Substitutions in a minibinder against a luciferase-like protein

The surface covered by this binder is a patch of helices and loops on a luciferase-like domain-containing protein from Actinomycetes, with nonpolar side chains lying among polar and charged ones. The binder has 63 residues and presents two helices to it. All structures and binding outcomes described here come from computation rather than measurement.

Target sequence: MIKFYLMFNPFSWERMDKPIKLGGRRTDRYQHMLEQLAAHAELADRAGFEGVFFSEQHGNIEGIPEVTANPVLLDLFVASRTERLKVGQLGMTLPVSNPLLVADQIAQLDQLTGGRALAGFSRGNTPRWADQYGQHIPMRATRSDKSEADERNLRALQECWQIIKLAWTQDVFSFDGEFWKFPVPGTKWPYPHTKTWGAGVDEDDNLLGVSIAPGPYQTPHPRVFAPMSGRSATVRFWAREGATIMCLTPREDLVKGMLEVYADEAHQAGRTPRRGEGIIAGGTLSIAADEATARKRADLMSEWDSLVYSVAPYHLPHPMAFNGTPAQIVDQIGRIHSELGVDEFILTDYFPAPHGSEVSLEMLQLFAEEVLPAFQGKES

Starting binder: SAEEAKQARIFSLAKQMNATLQQQQAVYFFKHEQSDDPAIRKEYDDLLAENDRLTALYFEALA

A model of the two together, with the target as the first chain:
């Protein structure tokens, strides 16, 4: 009934009070992070978490924010050390990516994991790398400001998703879009075995369509997620497509507003959503057996969110926070579920920083032992 | 102590910054995206300006 996810936010730094100049370039810090990631993932798998996600962030040589340049490879790393845990992205940055390549990568992840892939897609708000990746399209990062560039970014997201759906569900397809043409007009393919054993060429060796190989393991494809955007237009698009939206805001009125937007778009698309459908809610965890320790951990987490995510250029408010003893957190989650109907929850799992490797894992362990079981007995 | 005063200032600025960012998020989602009303645009622009000011002070305090 209630499902729990982790958003892995791995950092190069060990603790907030031990900054490392160029920490994101240090092999020893990345290797240590991978050891912690394996420990967190193995714990999540044993504890019965439904799935985990990575963002896509490139070029964070300072070691903050998260060091997650290839979320699909990190998904496979996690999957190779786990048995049941689903693995995904939140999200692959579609406007600056080749959608055929994205479709290939996620389909291959899905095959390699025997159907444990989740798929997540985002607009990309970090010009440091997104504008570099997008230069030949051309494409710029979203500023969520309704500028022409921002609208163009949204159209590219929408186009890329259409292409990915075709790639995952059709043996061969063609697409003539604003940003991408598949195949490129005039492409020749004279390989005789395509005519005999394949598809998508004519008798004159003209390529008529493109494909991915393999397709996804899952039918029709992996479940789709998207992070909350500052634009309701983006939320409406994903809701209409039936994707689940990760909503990290601490404002329950905004969560409720997004639930209403999701339901409205789902109805317009001919679906009848259940109460609470379409939103995954959550944020940071600061848990301890006693209130004083939990408060100290919450204060440090709050300082970290300000340092890393609230400053320019990110300007993100702190996410929803699960702070306190296990009993207090059980009560909070239970209340949100009861009042809003939300039945999918996510923790932004920060490690090693700000608390350090031992404390970050201890907090996840305590949640797994004392919070998660309160909600697992309600599933068949 | 001077270090304690510095940390208290950083904490206070961080709280103000977070509160302004939450207001900005809500105003954008509930009002600004759905309206061209100049008063709503000014409300949002004022929040952006306050956020820029607080962020600059926060960064200065970290130094």
């Amino acid at each position: 009934m209630i499902k729990f996810y982790l958003m892995f936010n791995p950092f190069s730094w060990e603790r907030m009070d031990k900054p490392i100049k160029l920490g994101g370039r240090r092999t020893d810090r990345y290797q240590h992070m991978l050891e912690q990631l394996a420990a967190h993932a193995e714990l999540a798998d044993r504890a019965g978490f439904e799935g985990v996600f990575f963002s896509e962030q490139h070029g964070n040589i300072e070691g903050i924010p998260e060091v997650t340049a290839n979320p699909v490879l990190l998904d496979l790393f996690v999957a190779s050390r786990t048995e049941r845990l689903k693995v995904g992205q939140l999200g692959m940055t579609l406007p600056v990516s080749n959608p055929l390549l994205v479709a290939d990568q996620i389909a291959q992840l899905d095959q390699l994991t025997g159907g444990r892939a989740l798929a997540g897609f985002s607009r990309g708000n970090t010009p440091r790398w997104a504008d570099q990746y997008g230069q030949h399209i051309p494409m710029r990062a979203t500023r969520s400001d309704k500028s022409e560039a921002d609208e163009r970014n949204l159209r590219a997201l929408q186009e890329c998703w259409q292409i990915i759906k075709l790639a995952w569900t059709q043996d061969v397809f063609s697409f003539d879009g604003e940003f991408w043409k598949f195949p490129v007009p005039g492409t020749k393919w004279p390989y005789p075995h395509t005519k005999t054993w394949g598809a998508g060429v004519d008798e004159d060796d003209n390529l008529l369509g493109v494909s991915i190989a393999p397709g996804p393991y899952q039918t029709p494809h992996p479940r789709v997620f998207a992070p909350m955007s500052g634009r309701s237009a983006t939320v409406r698009f994903w809701a209409r497509e039936g994707a689940t939206i990760m909503c990290l805001t601490p404002r329950e009125d905004l969560v409720k507003g997004m639930l209403e937007v999701y339901a409205d778009e789902a109805h317009q698309a001919g679906r009848t959503p259940r109460r609470g459908e379409g939103i995954i809610a959550g944020g940071t965890l600061s848990i301890a057996a006693d209130e004083a320790t939990a408060r100290k951990r919450a204060d440090l987490m709050s300082e970290w969110d300000s340092l890393v995510y609230s400053v320019a250029p990110y300007h993100l408010p702190h996410p929803m926070a699960f702070n306190g003893t296990p009993a207090q957190i059980v009560d909070q989650i239970g209340r949100i579920h009861s009042e809003l109907g939300v039945d999918e929850f996510i923790l932004t799992d920060y490690f090693p920083a700000p608390h350090g490797s031992e404390v970050s894992l201890e907090m996840l362990q305590l949640f797994a032992e004392e919070v998660l079981p309160a909600f697992q007995g309600k599933e068949s | 102590s001077a270090e304690e005063a510095k940390q208290a200032r950083i904490f206070s600025l961080a709280k103000q910054m977070n509160a302004t960012l939450q207001q900005q998020q809500a105003v954008y989602f509930f009002k600004h995206e759905q309206s061209d009303d100049p008063a709503i645009r000014k409300e949002y622009d004022d929040l952006l300006a306050e956020n820029d000011r607080l962020t600059a002070l926060y960064f200065e305090a970290l130094a």

Each mutant is built on the template, the best design up to that point, and compared with it. Substitutions are always in the binder.

1. The first mutant combines M17S, F29N and E33Y on helix 1. M17 only grazes the target, F29 rests on target S232, L254 and M258, and E33 forms a salt bridge with target R231 amid several hydrogen bonds. The mutant is expected to be a far weaker binder. It cannot be placed reliably on the target, so its contacts are unknown, although losing a large nonpolar side chain at 29 is a plausible cause.

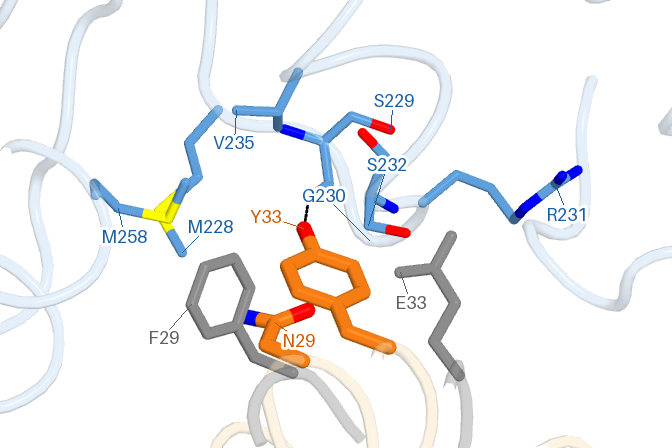
E33Y and F29N near target R231, S232 and M258, with old side chains gray, new ones orange and target residues blue. Here and below, any dashes link polar atoms that lie close in one sampled model; the discussion ignores those that don't recur across predictions.

2. Q22F and Q34H replace two helix 1 glutamines, one lying against target P250 and the other hydrogen-bonded to target S232. The pair is computed to be strongly unfavorable. F22 extends its reach to target R251 and P317, while H34 loses the hydrogen bond and binder A26 leaves R251. Crowding by the new phenyl ring or the lost bond could be responsible.

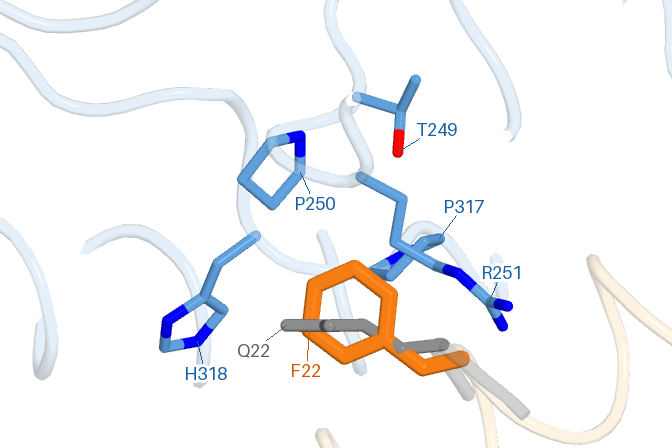
Q22F beside target P250, R251 and P317.

3. Next come F11N on helix 1 and L48E and L62R on helix 2. F11 and L62 merely brush target E303 and L307, respectively, and L48 has no regular partner. This mutant outperforms the start in silico and becomes the template. R62 forms a salt bridge with E303, which also gains a hydrogen bond from binder Q7. Pairing this carboxylate probably outweighs the hydrogen bonds that E33 loses to target S232.

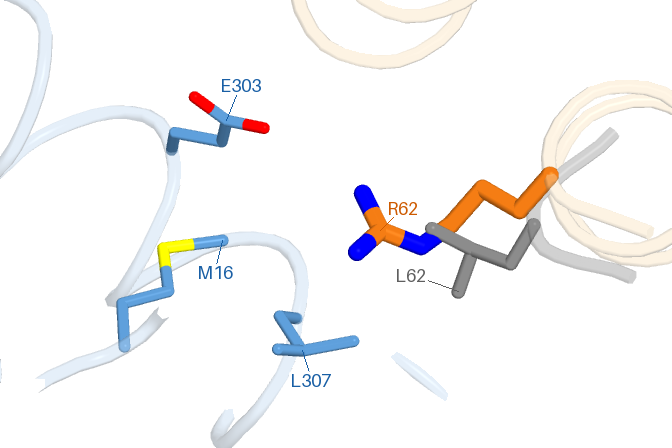
L62R with target E303 and L307.

4. N18S, Q25H and Y58H alter both helices. N18 hydrogen-bonds to the backbone of target H318, Q25 bonds to target T249, and Y58 leans on target V311. The combination is predicted to be neutral, and the template stays. S18 keeps the backbone bond, H25 lies against target M228 and L254 without bonding to T249, and H58 makes only glancing contacts. New contacts from binder I10, N11 and A14 may offset the losses.

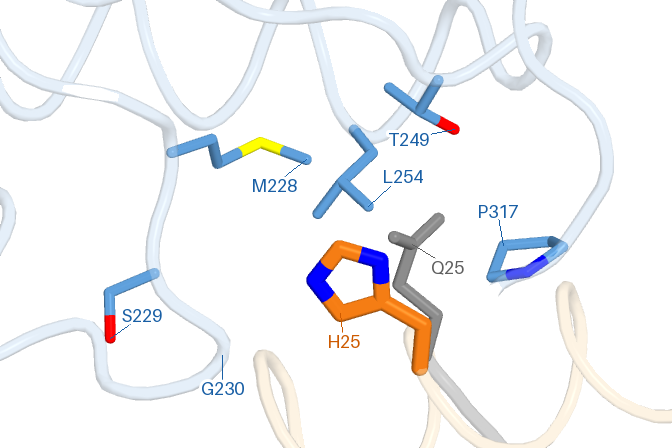
Q25H among target M228, T249 and L254.

5. This mutant carries L21D, N51D and Y58N. L21 nestles among target S310, H315, L316 and P317, while on helix 2, N51 bonds to H315 and Y58 touches target V311. It underperforms badly in silico. D51 retains the hydrogen bond, but D21 loses S310 and N58 disengages. The likeliest cost is a carboxylate shielded from water in a site that suits leucine.

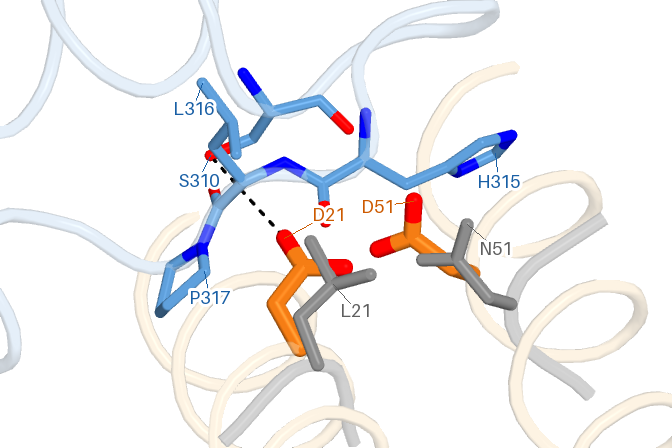
L21D and N51D at target S310, H315, L316 and P317.

6. F30V, E33V and Q34V sit toward the end of helix 1. F30 covers target D253 and L254, E33 pairs with target R231, and Q34 skims target S232. Together they are expected to hurt. V30 scarcely reaches L254, V33 keeps only S232, and V34 has no partner. Lost packing may contribute, as may the poor helix propensity of three closely spaced valines.

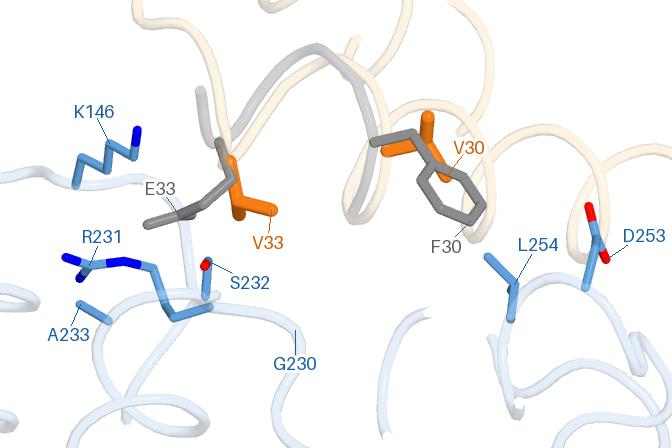
E33V and F30V facing target R231, S232, D253 and L254.

7. N18E, E33A and Y58E change the residues that meet the target at the H318 backbone, R231 and V311, respectively. The prediction is strongly deleterious. E18 preserves the backbone bond, A33 gives up the salt bridge, and E58 makes no lasting contact. A longer, charged side chain may be costly beside H318, but these contacts do not single out a cause.

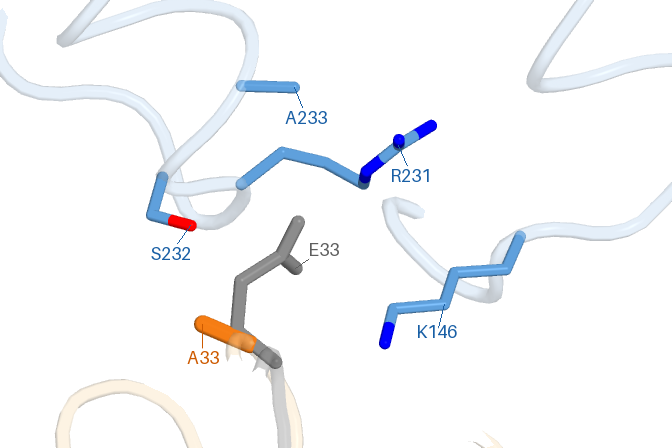
E33A near target K146, R231 and S232.

8. Q34K and R41V involve peripheral residues, Q34 in light contact with target S232 and R41, on helix 2, with target D145. Computed binding is essentially unchanged, so neither is kept. Both new side chains stay clear of the target, and a little packing is lost at binder Y28, F29 and E33. The two old side chains seem to contribute little in this template.

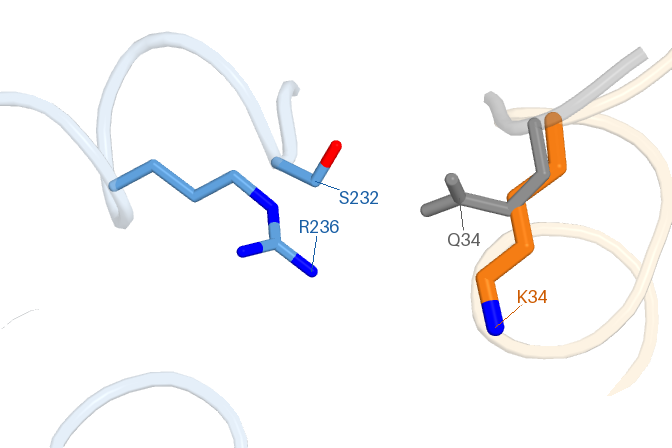
Q34K with target S232 and R236.

9. In Q22L, Y28E and E33K, the outgoing Q22 touches target P250, Y28 lies over target G230 and hydrogen-bonds to S144 and R231, and E33 pairs with that same arginine. The mutant performs about as well as the template in silico and is not carried forward. L22 adds target R251 and P317, E28 retains only G230, and K33 loses contact. The salt bridge therefore looks dispensable here, perhaps because the leucine's extra packing compensates.

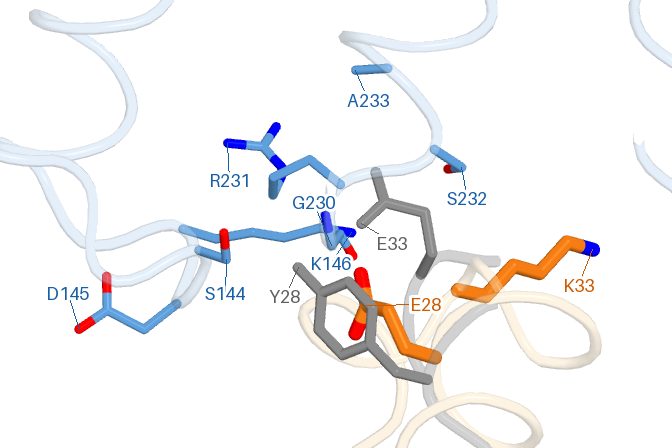
Y28E and E33K near target S144, G230 and R231.

10. L21K, A26L and Q34S all fall on helix 1. L21 occupies its site against target S310 and H315 to P317, A26 abuts target R251, and Q34 hardly engages. Much weaker binding is expected. K21 hydrogen-bonds to the S310 backbone but abandons H315 and L316, L26 makes only marginal contacts, and Q25 loses its bond to target T249. As in mutant 5, charge at 21 is suspect, though added bulk at 26 could also shift the helix.

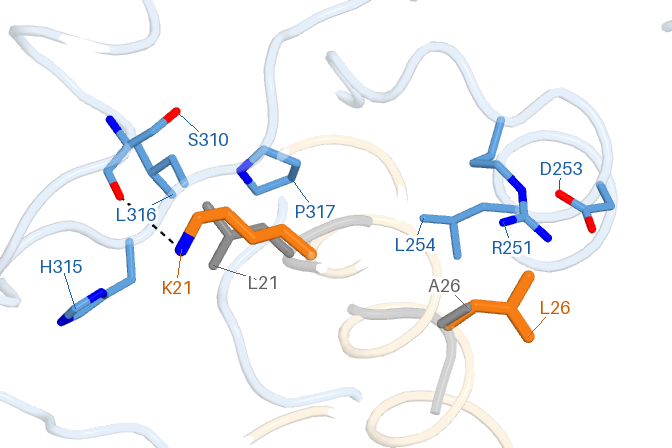
L21K and A26L with target R251, L254, S310 and P317.

11. The next set is Q22D, Y28K and F29M. Q22 meets target P250, Y28 spans target S144, G230 and R231, and F29 sits on target S232, L254, G257 and M258. The net effect is predicted to be neutral, leaving the template in place. D22 forms a salt bridge with target R251, K28 largely lets go, and M29 keeps L254 and M258 while reaching target M228. Methionine appears to supply nonpolar bulk that the asparagine in mutant 1 cannot.

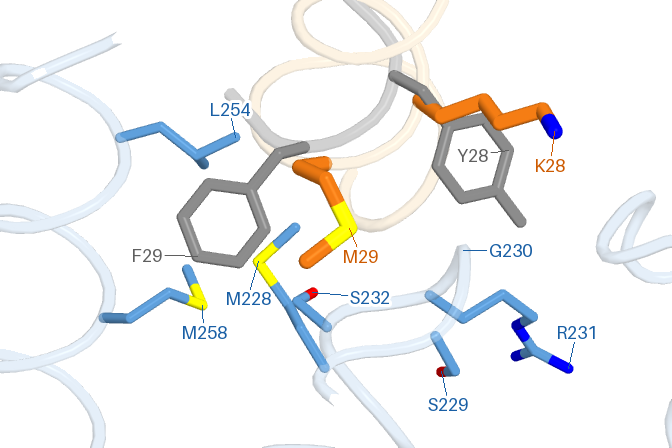
F29M and Y28K among target M228, G230, L254 and M258.

12. H32Y is paired with Y58E. H32, late in helix 1, touches target K146 and bonds to it through its own backbone, while Y58 rests on target V311. The pair is computed to be favorable, and both enter the template. Y32 adds a hydrogen bond to the backbone of target D145, and binder I10, A14 and M17 gain contacts at target E303 or S306. E58 lies near the like-charged E303, so the gain plausibly comes despite that repulsion. Y58E alone is also unlikely to explain mutant 7.

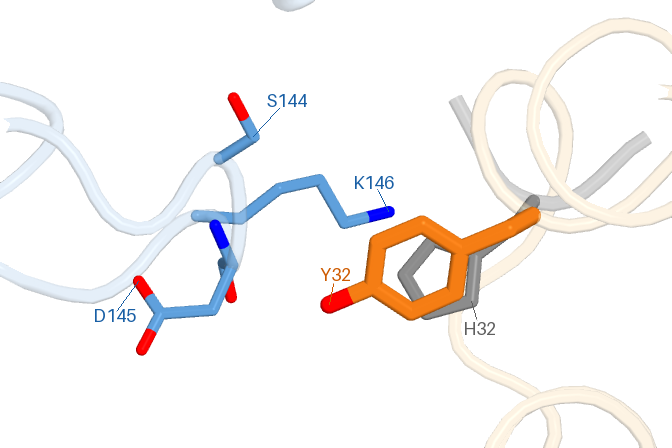
H32Y beside target S144, D145 and K146.

13. N18P, F30Y and T55V follow. N18 now bonds to both the backbone and side chain of target H318, F30 touches target D253, and T55, on helix 2, touches target V311. This mutant underperforms by a wide margin in silico. P18 loses the hydrogen bonds, whereas Y30 gains one to the D253 backbone and V55 keeps V311. Proline, which lacks an amide hydrogen, probably distorts helix 1, consistent with contacts lost at binder A14, L21 and Q25.

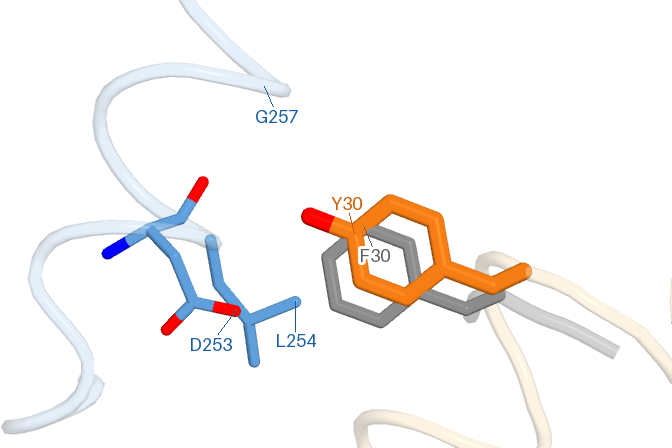
F30Y against target D253, L254 and G257.

14. Here the substitutions are N11G, Y28R and D52E. N11 grazes target D299 and E303, Y28 bonds to the backbone of target S144, and D52, on helix 2, bonds to target H315. They are expected to hurt severely. R28 touches only target G230, G11 and E52 have no steady partners, and binder Q7, I10 and A14 lose contacts. Since mutants 9 and 11 tolerate losing Y28, a helix loosened by glycine or the missing H315 bond seems the better explanation.

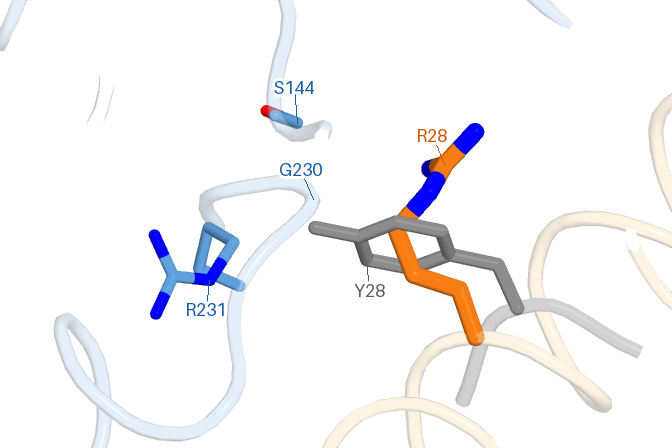
Y28R near target S144, G230 and R231.

15. N18S, Y32M and E58F replace the asparagine bonded to target H318, the tyrosine bonded to target D145 and K146, and the glutamate beside target E303. The combination is predicted to be beneficial and is kept. S18 holds the H318 backbone, M32 retains only its backbone bond to K146, and F58 settles against target E303, S306 and L307. Exchanging repulsion for aromatic packing is the most evident gain, though serine may also help by letting binder A14 approach and bond to H318.

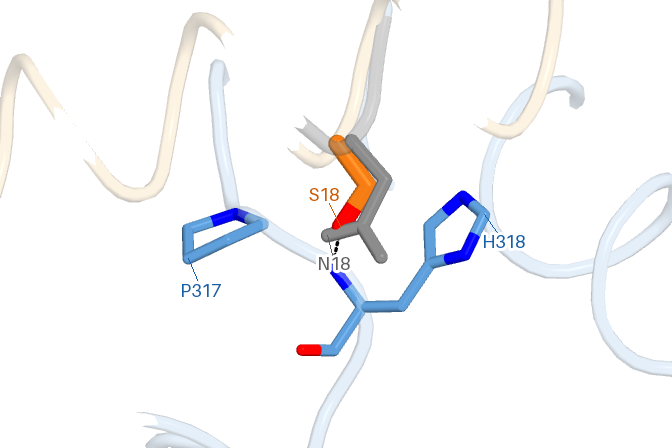
N18S next to target P317 and H318.

Mutant 15 is the best design overall and is expected to be a far stronger binder than the start, with a confidently modelled interface. Its net substitutions are F11N, N18S, H32M, L48E, Y58F and L62R.

Final binder: SAEEAKQARINSLAKQMSATLQQQQAVYFFKMEQSDDPAIRKEYDDLEAENDRLTALFFEARA

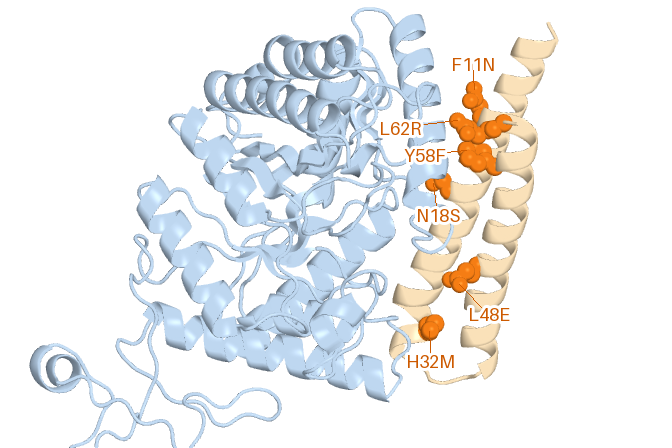
The final complex, with the target pale blue, the binder pale orange and side chains that differ from the start as orange spheres.

Because substitutions always come in groups, the preferences at single positions are inferences. The predictions favor a nonpolar center on helix 1: leucine at 21 against the target's H315 to P317 loop, phenylalanine or methionine at 29 over target L254 and M258, and probably phenylalanine at 30. Around it they favor serine or asparagine at 18 for the target H318 backbone, a small residue at 26, and D52 bonded to target H315. Along the target helix bearing E303, they favor Q7 and R62 as partners for the carboxylate and phenylalanine at 58 for packing.

Binder positions 22, 28, 32 and 33 accept varied side chains in some combinations. The predictions argue against charge at 21, a small polar residue at 29, glutamate at 18, the pairing of F22 with H34, and proline, glycine or clustered valines within helix 1.